The target was UPF0235 protein GYB68_03805 from a Chloroflexota bacterium, or possibly one domain of it.

Target sequence: MRNYDDFNITDARQGAALTVKIVPKANKNEIVGIQTDGALKIRLMAPPVEGQANEELIKFLAAFFEVKPEDIEIVAGVDSRKKLVSIMNVQASEIEKRLKDLVPQDLSPQDDEGESE

Starting nanobody (VHH), numbered sequentially rather than by an antibody scheme: QVQLVESGGGSVQAGGSLRLSCVASGDISSDATFGWFRQAPGKEREGVAALAPSVGVPYYADSVKGRFTVSLDNAKNTVYLQMNSLKPEDTALYYCAARDSPGGKYADPDEYDYWGQGTQVTVSA

This is the structural model for those sequences.
């Protein structure tokens, strides 16, 4: 049984898999947290237009985990807000470590989108 | 095919501030990542800050966190590095770098395809 501190991440030989839940047309790209079902809730700026959210998800995760977009694949749920994502060239332990730095998302004073302030 | 031109370097006393500018021109992707690097004499080039504007994820080295801020002016295709509370150890040649992808290792110079000529920052005690 996994609790909210144990992200639903599956080890693979050269990567990890994780379940995400997408909220499109947001004001900024951000990882909100873990849902009760273990899925990683992600807000994306892309509109809910076929394919655009998927493309932006890949780019966002690549930037967040410091891997290349080619290392990321949506392996299930392509047309669904709930998706299974494979990330190569990163270990599950590294993903878990990076995600722990997101606890909690109670109130970032302002987003970093287009930061020029 | 992409050109990067830094400016804004100079000499300041410790505790001072400088703002570096990097004007990007050419066929740069909207998904590009911009990085600031620095190299002191006899040292390896090190990543200082980076920004992937399309996805909004900034990076800062621990040595500059809280003192330096990276930002982008989309209208001018200009990346800024605001450097506050400067210390003598910040003395270095500062480079702007870019790549056409939002991912990869932000602080790894081998991950960047385009480089400026650099601008000197000198911080005196």

The site centred on a target helix carrying Lys59, Phe60 and Ala63, and the adjoining loop carrying Glu66, Val67 and Lys68. In the starting binder, Asp31 of CDR1 paired with Lys59, Val55 and Val57 of CDR2 rested on Phe60, and Gly104 of CDR3 made a backbone-to-backbone hydrogen bond with Val67. Nothing was measured experimentally; all structures and outcomes were computational predictions.

Trial 1 was Pro102→Val + Tyr106→Ser, in CDR3. The proline had touched target Lys59 and Pro69, and the tyrosine lay against Ala63 and Glu66, hydrogen-bonding to both. After these replacements, predicted affinity was much higher, and the variant became the current lead. Val102 stayed on Lys59, while Ser106 bonded to Glu66 through both backbone and side chain. Binder Val55 also gained a backbone hydrogen bond to target Asn29, and Val57 reached target Phe64. The binder may have seated better, though neither replacement could be credited alone.

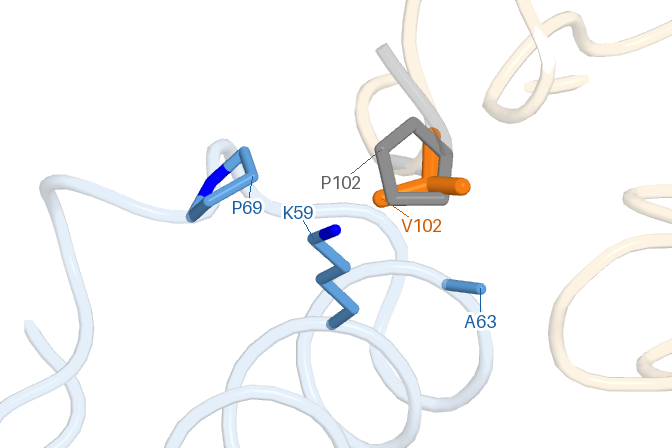
Pro102→Val beside target Lys59, Ala63 and Pro69, with the old side chain gray, the new one orange and target residues blue. Each close-up shows one of several predicted models, with close polar atoms joined by dashes; the description keeps to bonds found in a majority of the models.

Trial 2 was Tyr59→Phe + Lys105→Arg + Ser106→Asp. Binder Tyr59 (CDR2) and Lys105 (CDR3) had only grazed target Glu66, the serine's partner. In silico, the combination lowered affinity sharply. Phe59 made no lasting contact, Arg105 remained peripheral, and Val57 lost target Phe64. Asp106 kept the backbone bond but placed a negative charge beside Glu66, probably causing repulsion.

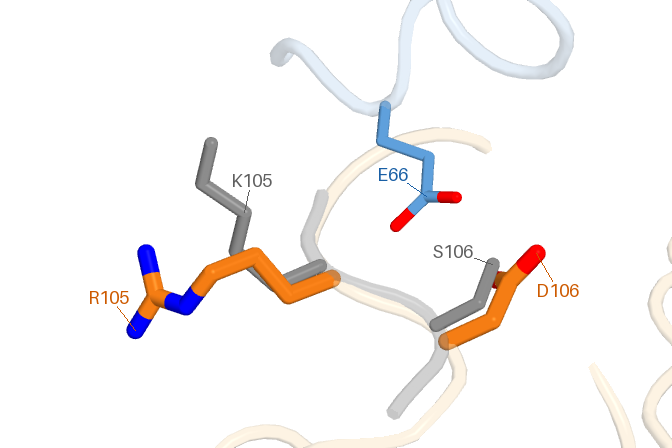
Ser106→Asp and Lys105→Arg beside target Glu66.

Trial 3, Lys105→Asn, changed only that lysine at the edge of target Glu66. The variant was predicted to engage the target far less strongly than the current lead. It could not be placed reliably, and the lysine's faint contact did not explain the loss.

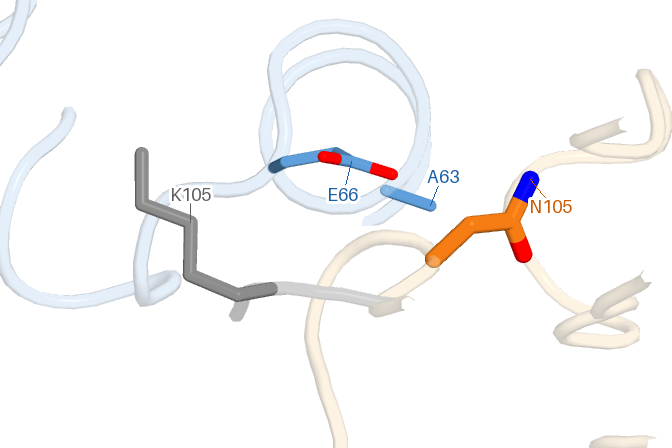
Lys105→Asn overlaid on the earlier pose, with target Ala63 and Glu66.

Trial 4, Glu111→Phe, replaced a CDR3 residue that formed a salt bridge with target Lys68. When introduced into this binder, it severely impaired modelled binding. No dependable pose emerged. Phenylalanine cannot supply a negative charge, so losing the ion pair was a likely cause.

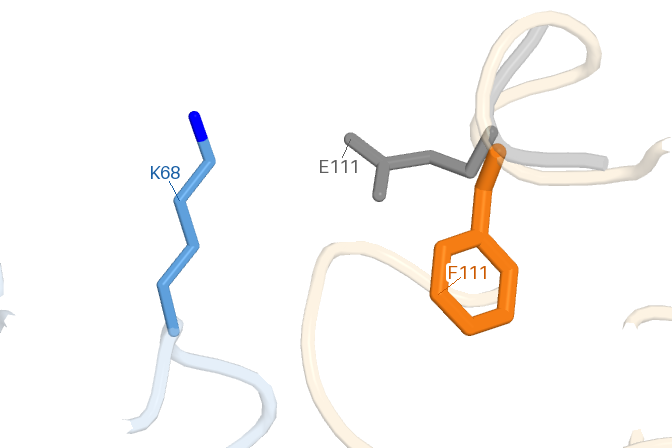
Glu111→Phe beside target Lys68.

Trial 5 was Val57→Ile, where the valine sat against target Phe60, Ala63 and Phe64. After the replacement, computed affinity was lower. Isoleucine kept the same partners and binder Val55 additionally reached Ala63, so the contacts offered no clear explanation. The extra carbon may have fitted this hydrophobic patch less comfortably.

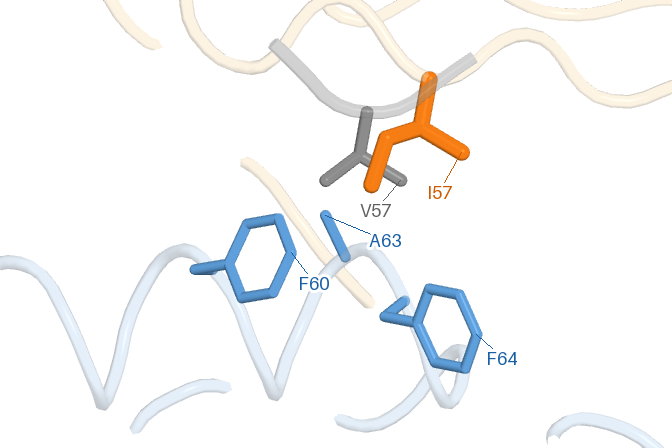
Val57→Ile with target Phe60, Ala63 and Phe64.

Trial 6, Gly103→Leu, altered a CDR3 glycine that skimmed target Ala62, Ala63 and Val67. In silico, affinity fell steeply, and the binder's placement became uncertain. There may have been no room for a bulky side chain, or the loop may have needed glycine's backbone freedom.

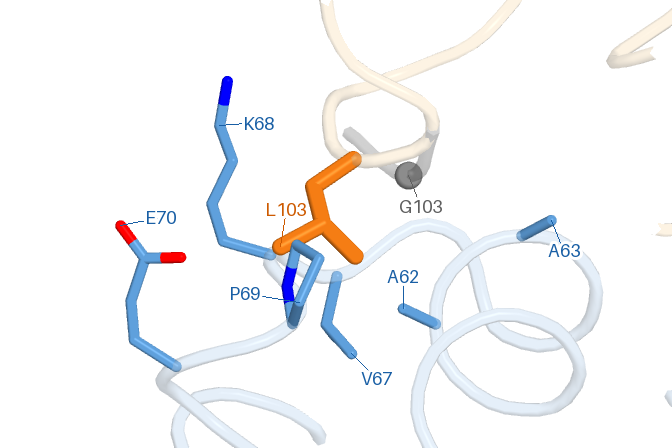
Gly103→Leu overlaid on the earlier pose, with target Ala62, Ala63 and Val67 through Glu70.

Trial 7, Gly103→His + Glu111→Arg, changed the same glycine and the partner of target Lys68. This variant was expected to bind far more weakly than the current lead and had no trustworthy pose. Crowding by histidine and repulsion between arginine and Lys68 were both plausible.

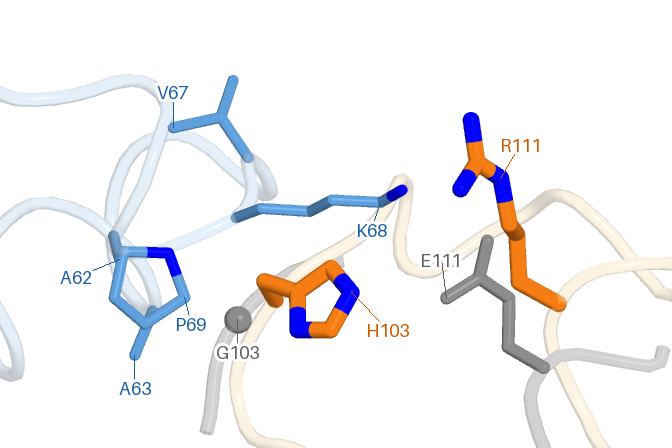
Gly103→His + Glu111→Arg with target Ala62, Ala63, Val67, Lys68 and Pro69.

Trial 8 was Ser54→Gly + Arg99→Gln. The CDR2 serine had brushed target Asn29 and Met45, while the CDR3 arginine had no consistent target contact. Together, the replacements greatly impaired predicted binding and left the pose unresolved. Such sparse contacts could not account for this; altered loop shape was one possibility.

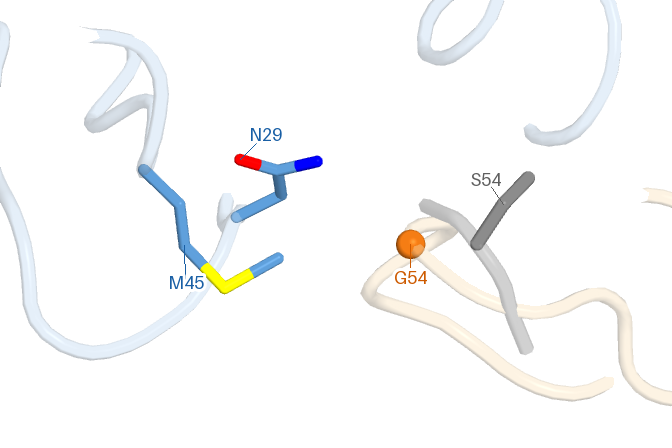
Ser54→Gly overlaid on the earlier pose, with target Asn29 and Met45.

Trial 9 was Asp31→Gly + Ser106→Phe. The aspartate had formed a salt bridge with target Lys59, and the serine had bonded to Glu66. After both replacements, predicted affinity was much lower, with no reliable pose. Neither new side chain could reproduce those polar interactions, and either loss may have mattered.

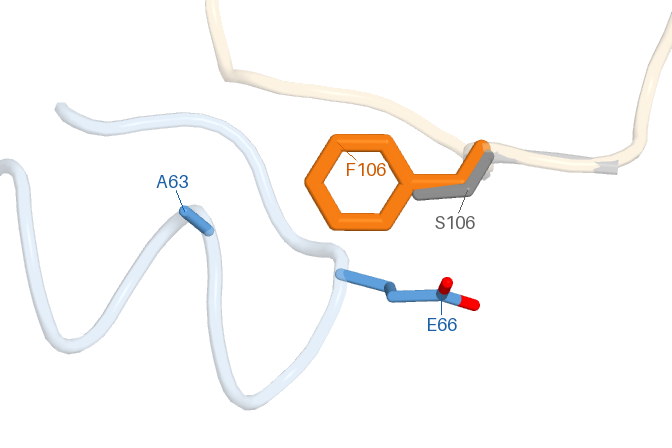
Ser106→Phe overlaid on the earlier pose, with target Ala63 and Glu66.

Trial 10, Tyr59→Asn, replaced the CDR2 tyrosine that lightly touched target Glu66. In silico, it raised affinity, and this design became the current lead. Asn59 lay against Glu66 and hydrogen-bonded to target Arg98 and the Ala63 backbone. The shorter amide apparently reached partners that tyrosine had missed, outweighing the loss of binder Val57's contact with Phe64.

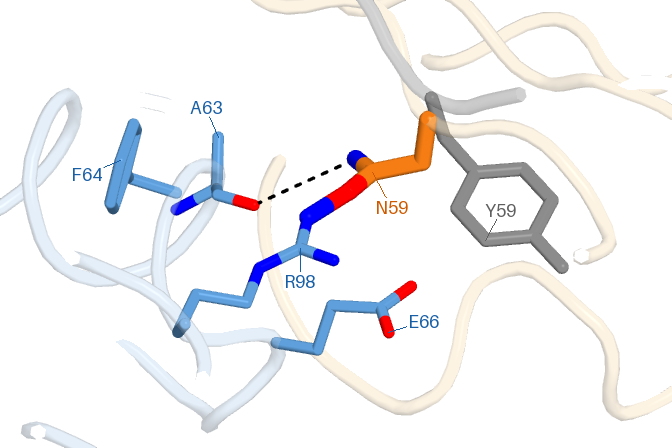
Tyr59→Asn with target Ala63, Phe64, Glu66 and Arg98.

Trial 11, Ser54→Ile + Glu111→Arg, changed the serine near target Asn29 and Met45 and the glutamate paired with Lys68. In the model, the variant engaged the target far less strongly than the current lead, and its position was unclear. Charge reversal was again a suspect, although isoleucine's bulk could have contributed.

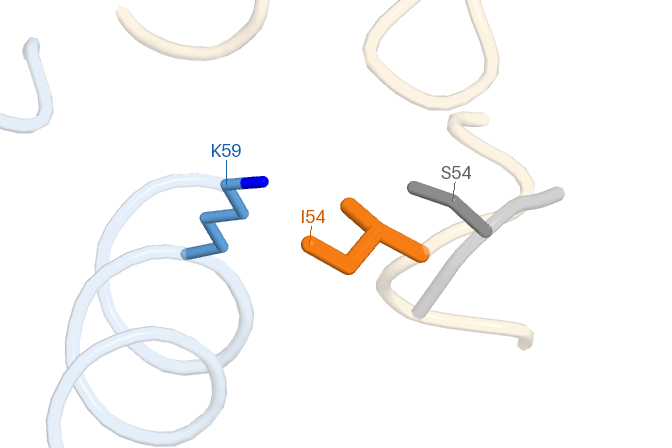
Ser54→Ile overlaid on the earlier pose, with target Lys59.

Trial 12 was Lys105→Arg alone, where the lysine still only grazed target Glu66. When introduced into the current lead, it badly impaired predicted binding. No credible pose was found, and with the charge preserved, the reason was not evident.

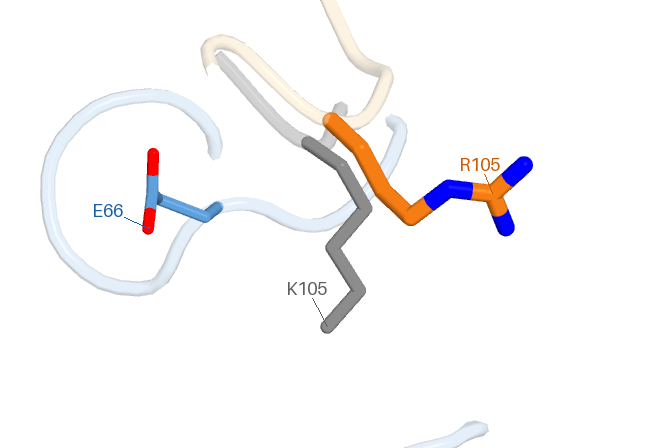
Lys105→Arg overlaid on the earlier pose, with target Glu66.

Trial 13, Asn59→Tyr + Ser106→Tyr, restored two starting residues. The asparagine had bonded to target Ala63 and Arg98, and the serine to Glu66. Afterward, computed affinity was much lower. Tyr59 lost the asparagine's bonds, while Tyr106 regained its Ala63 contacts but lacked the side-chain bond to Glu66. The drop exceeded the gain in trial 10, suggesting that serine at 106 also mattered.

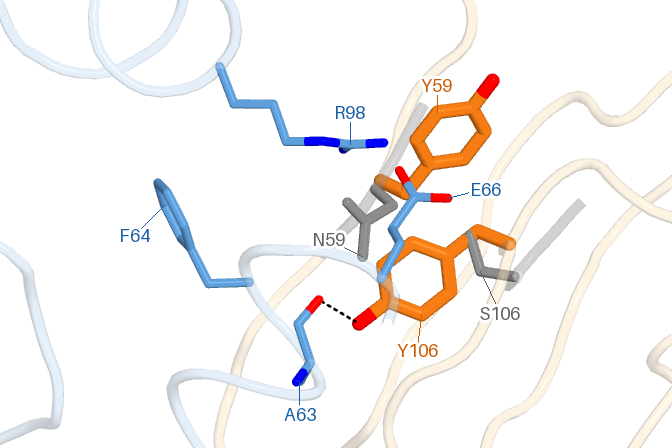
Asn59→Tyr + Ser106→Tyr with target Ala63, Phe64, Glu66 and Arg98.

Trial 14, Lys105→His + Glu111→Arg, involved the marginal contact with target Glu66 and the salt bridge to Lys68. In silico, the pair lowered affinity greatly, leaving no well-defined pose. This fitted a need for negative charge at 111, but position 105 had also been sensitive on its own.

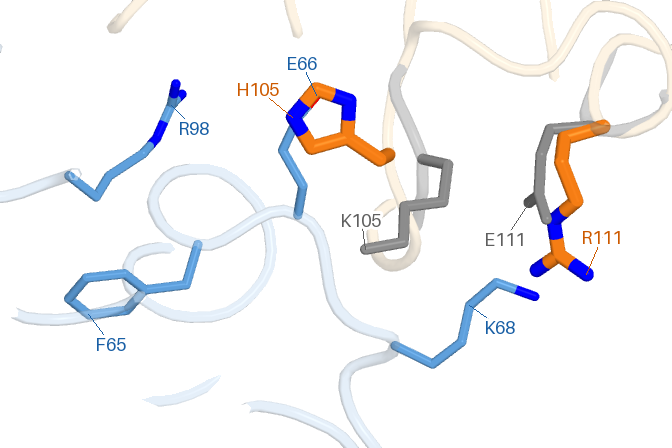
Lys105→His + Glu111→Arg overlaid on the earlier pose, with target Phe65, Glu66, Lys68 and Arg98.

Trial 15 was Val102→Asn + Ser106→Arg. The valine had leaned on target Lys59, and the serine had held Glu66. The variant was predicted to bind far less strongly than the current lead and could not be positioned with confidence. Asparagine may have suited lysine's hydrocarbon stem poorly, and arginine, despite its complementary charge, may have been too long for the space beside Glu66.

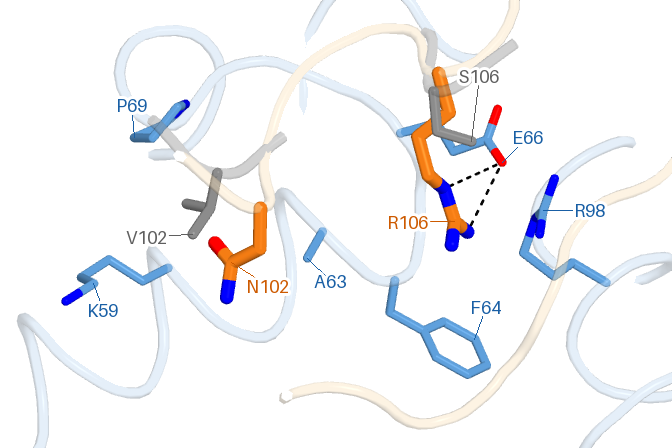
Val102→Asn + Ser106→Arg with target Lys59, Ala63, Phe64, Glu66, Pro69 and Arg98.

Trial 16 was Ser54→Asn + Val55→Pro + Asn59→Phe, all in CDR2. The serine had bordered target Asn29 and Met45, the valine had bonded to Asn29 and covered Lys59 and Phe60, and the asparagine had linked Ala63 and Arg98. Introduced together, they strongly impaired modelled binding, and the pose was uncertain. Proline lacks a backbone NH and phenylalanine a polar side chain, so lost hydrogen bonds were a plausible cause.

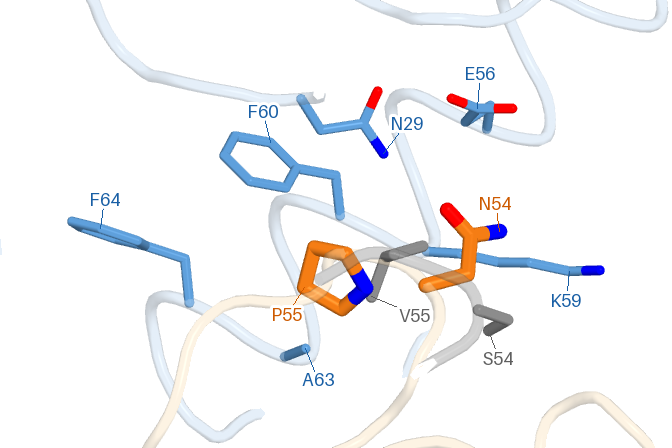
Val55→Pro and Ser54→Asn overlaid on the earlier pose, with target Asn29, Glu56, Lys59, Phe60, Ala63 and Phe64.

Trial 17 was Pro58→Arg + Asn59→His + Lys105→Arg. The CDR2 proline had no stable target contact, the asparagine met target Ala63, Glu66 and Arg98, and the lysine brushed Glu66. After these replacements, predicted affinity was higher, making this the current lead. His59 gave up Arg98 but kept the Ala63 backbone bond and lay against Phe64 and Glu66, while binder Val57 recovered Phe64. Arg58 made no persistent contact and Arg105 stayed marginal. Histidine's ability to both pack and hydrogen-bond may have helped, but its effect was not isolated. The contacts did not explain why Arg105 was tolerated here.

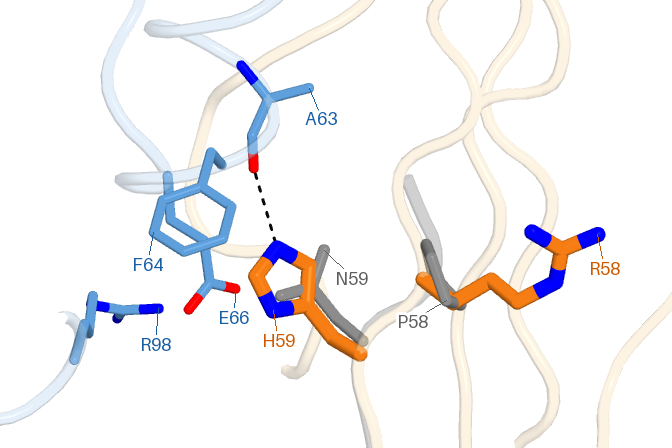
Asn59→His and Pro58→Arg with target Ala63, Phe64, Glu66 and Arg98.

That design was the best overall and was predicted to bind far better than the start. It carried Pro58→Arg + Tyr59→His + Pro102→Val + Lys105→Arg + Tyr106→Ser.

Final sequence: QVQLVESGGGSVQAGGSLRLSCVASGDISSDATFGWFRQAPGKEREGVAALAPSVGVRHYADSVKGRFTVSLDNAKNTVYLQMNSLKPEDTALYYCAARDSVGGRSADPDEYDYWGQGTQVTVSA

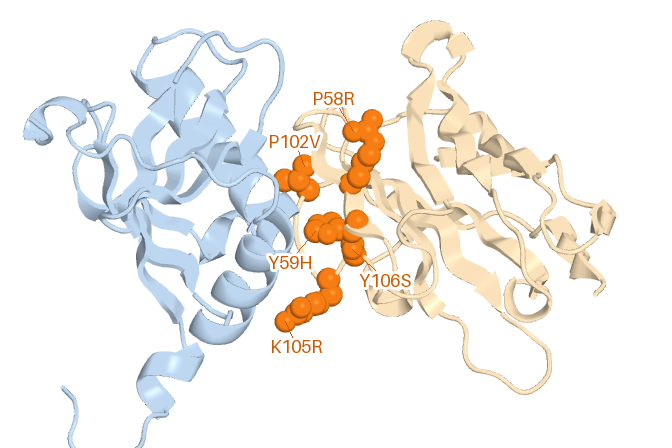
The final complex, with the target pale blue, the binder pale orange and side chains that differ from the start as orange spheres.

The predictions favored compact hydrophobic residues against the target helix: binder valines at 55, 57 and 102, together covering Lys59, Phe60, Ala63 and Phe64. Even isoleucine was less suitable at 57. Binder position 59 did best with a side chain that could hydrogen-bond to the Ala63 backbone, as asparagine and histidine did, and position 106 with a small serine bonding to target Glu66. The favored designs also kept binder Asp31 and Glu111 paired with target Lys59 and Lys68, and Gly104 bonded to the target's Val67 backbone.

The predictions argued against adding bulk at binder position 103 or removing the negative charge at 111. Large or acidic residues at 106 also fared poorly, though only tested in combinations. Position 105 called for caution, since it made little contact yet tolerated replacement only alongside particular changes in CDR2.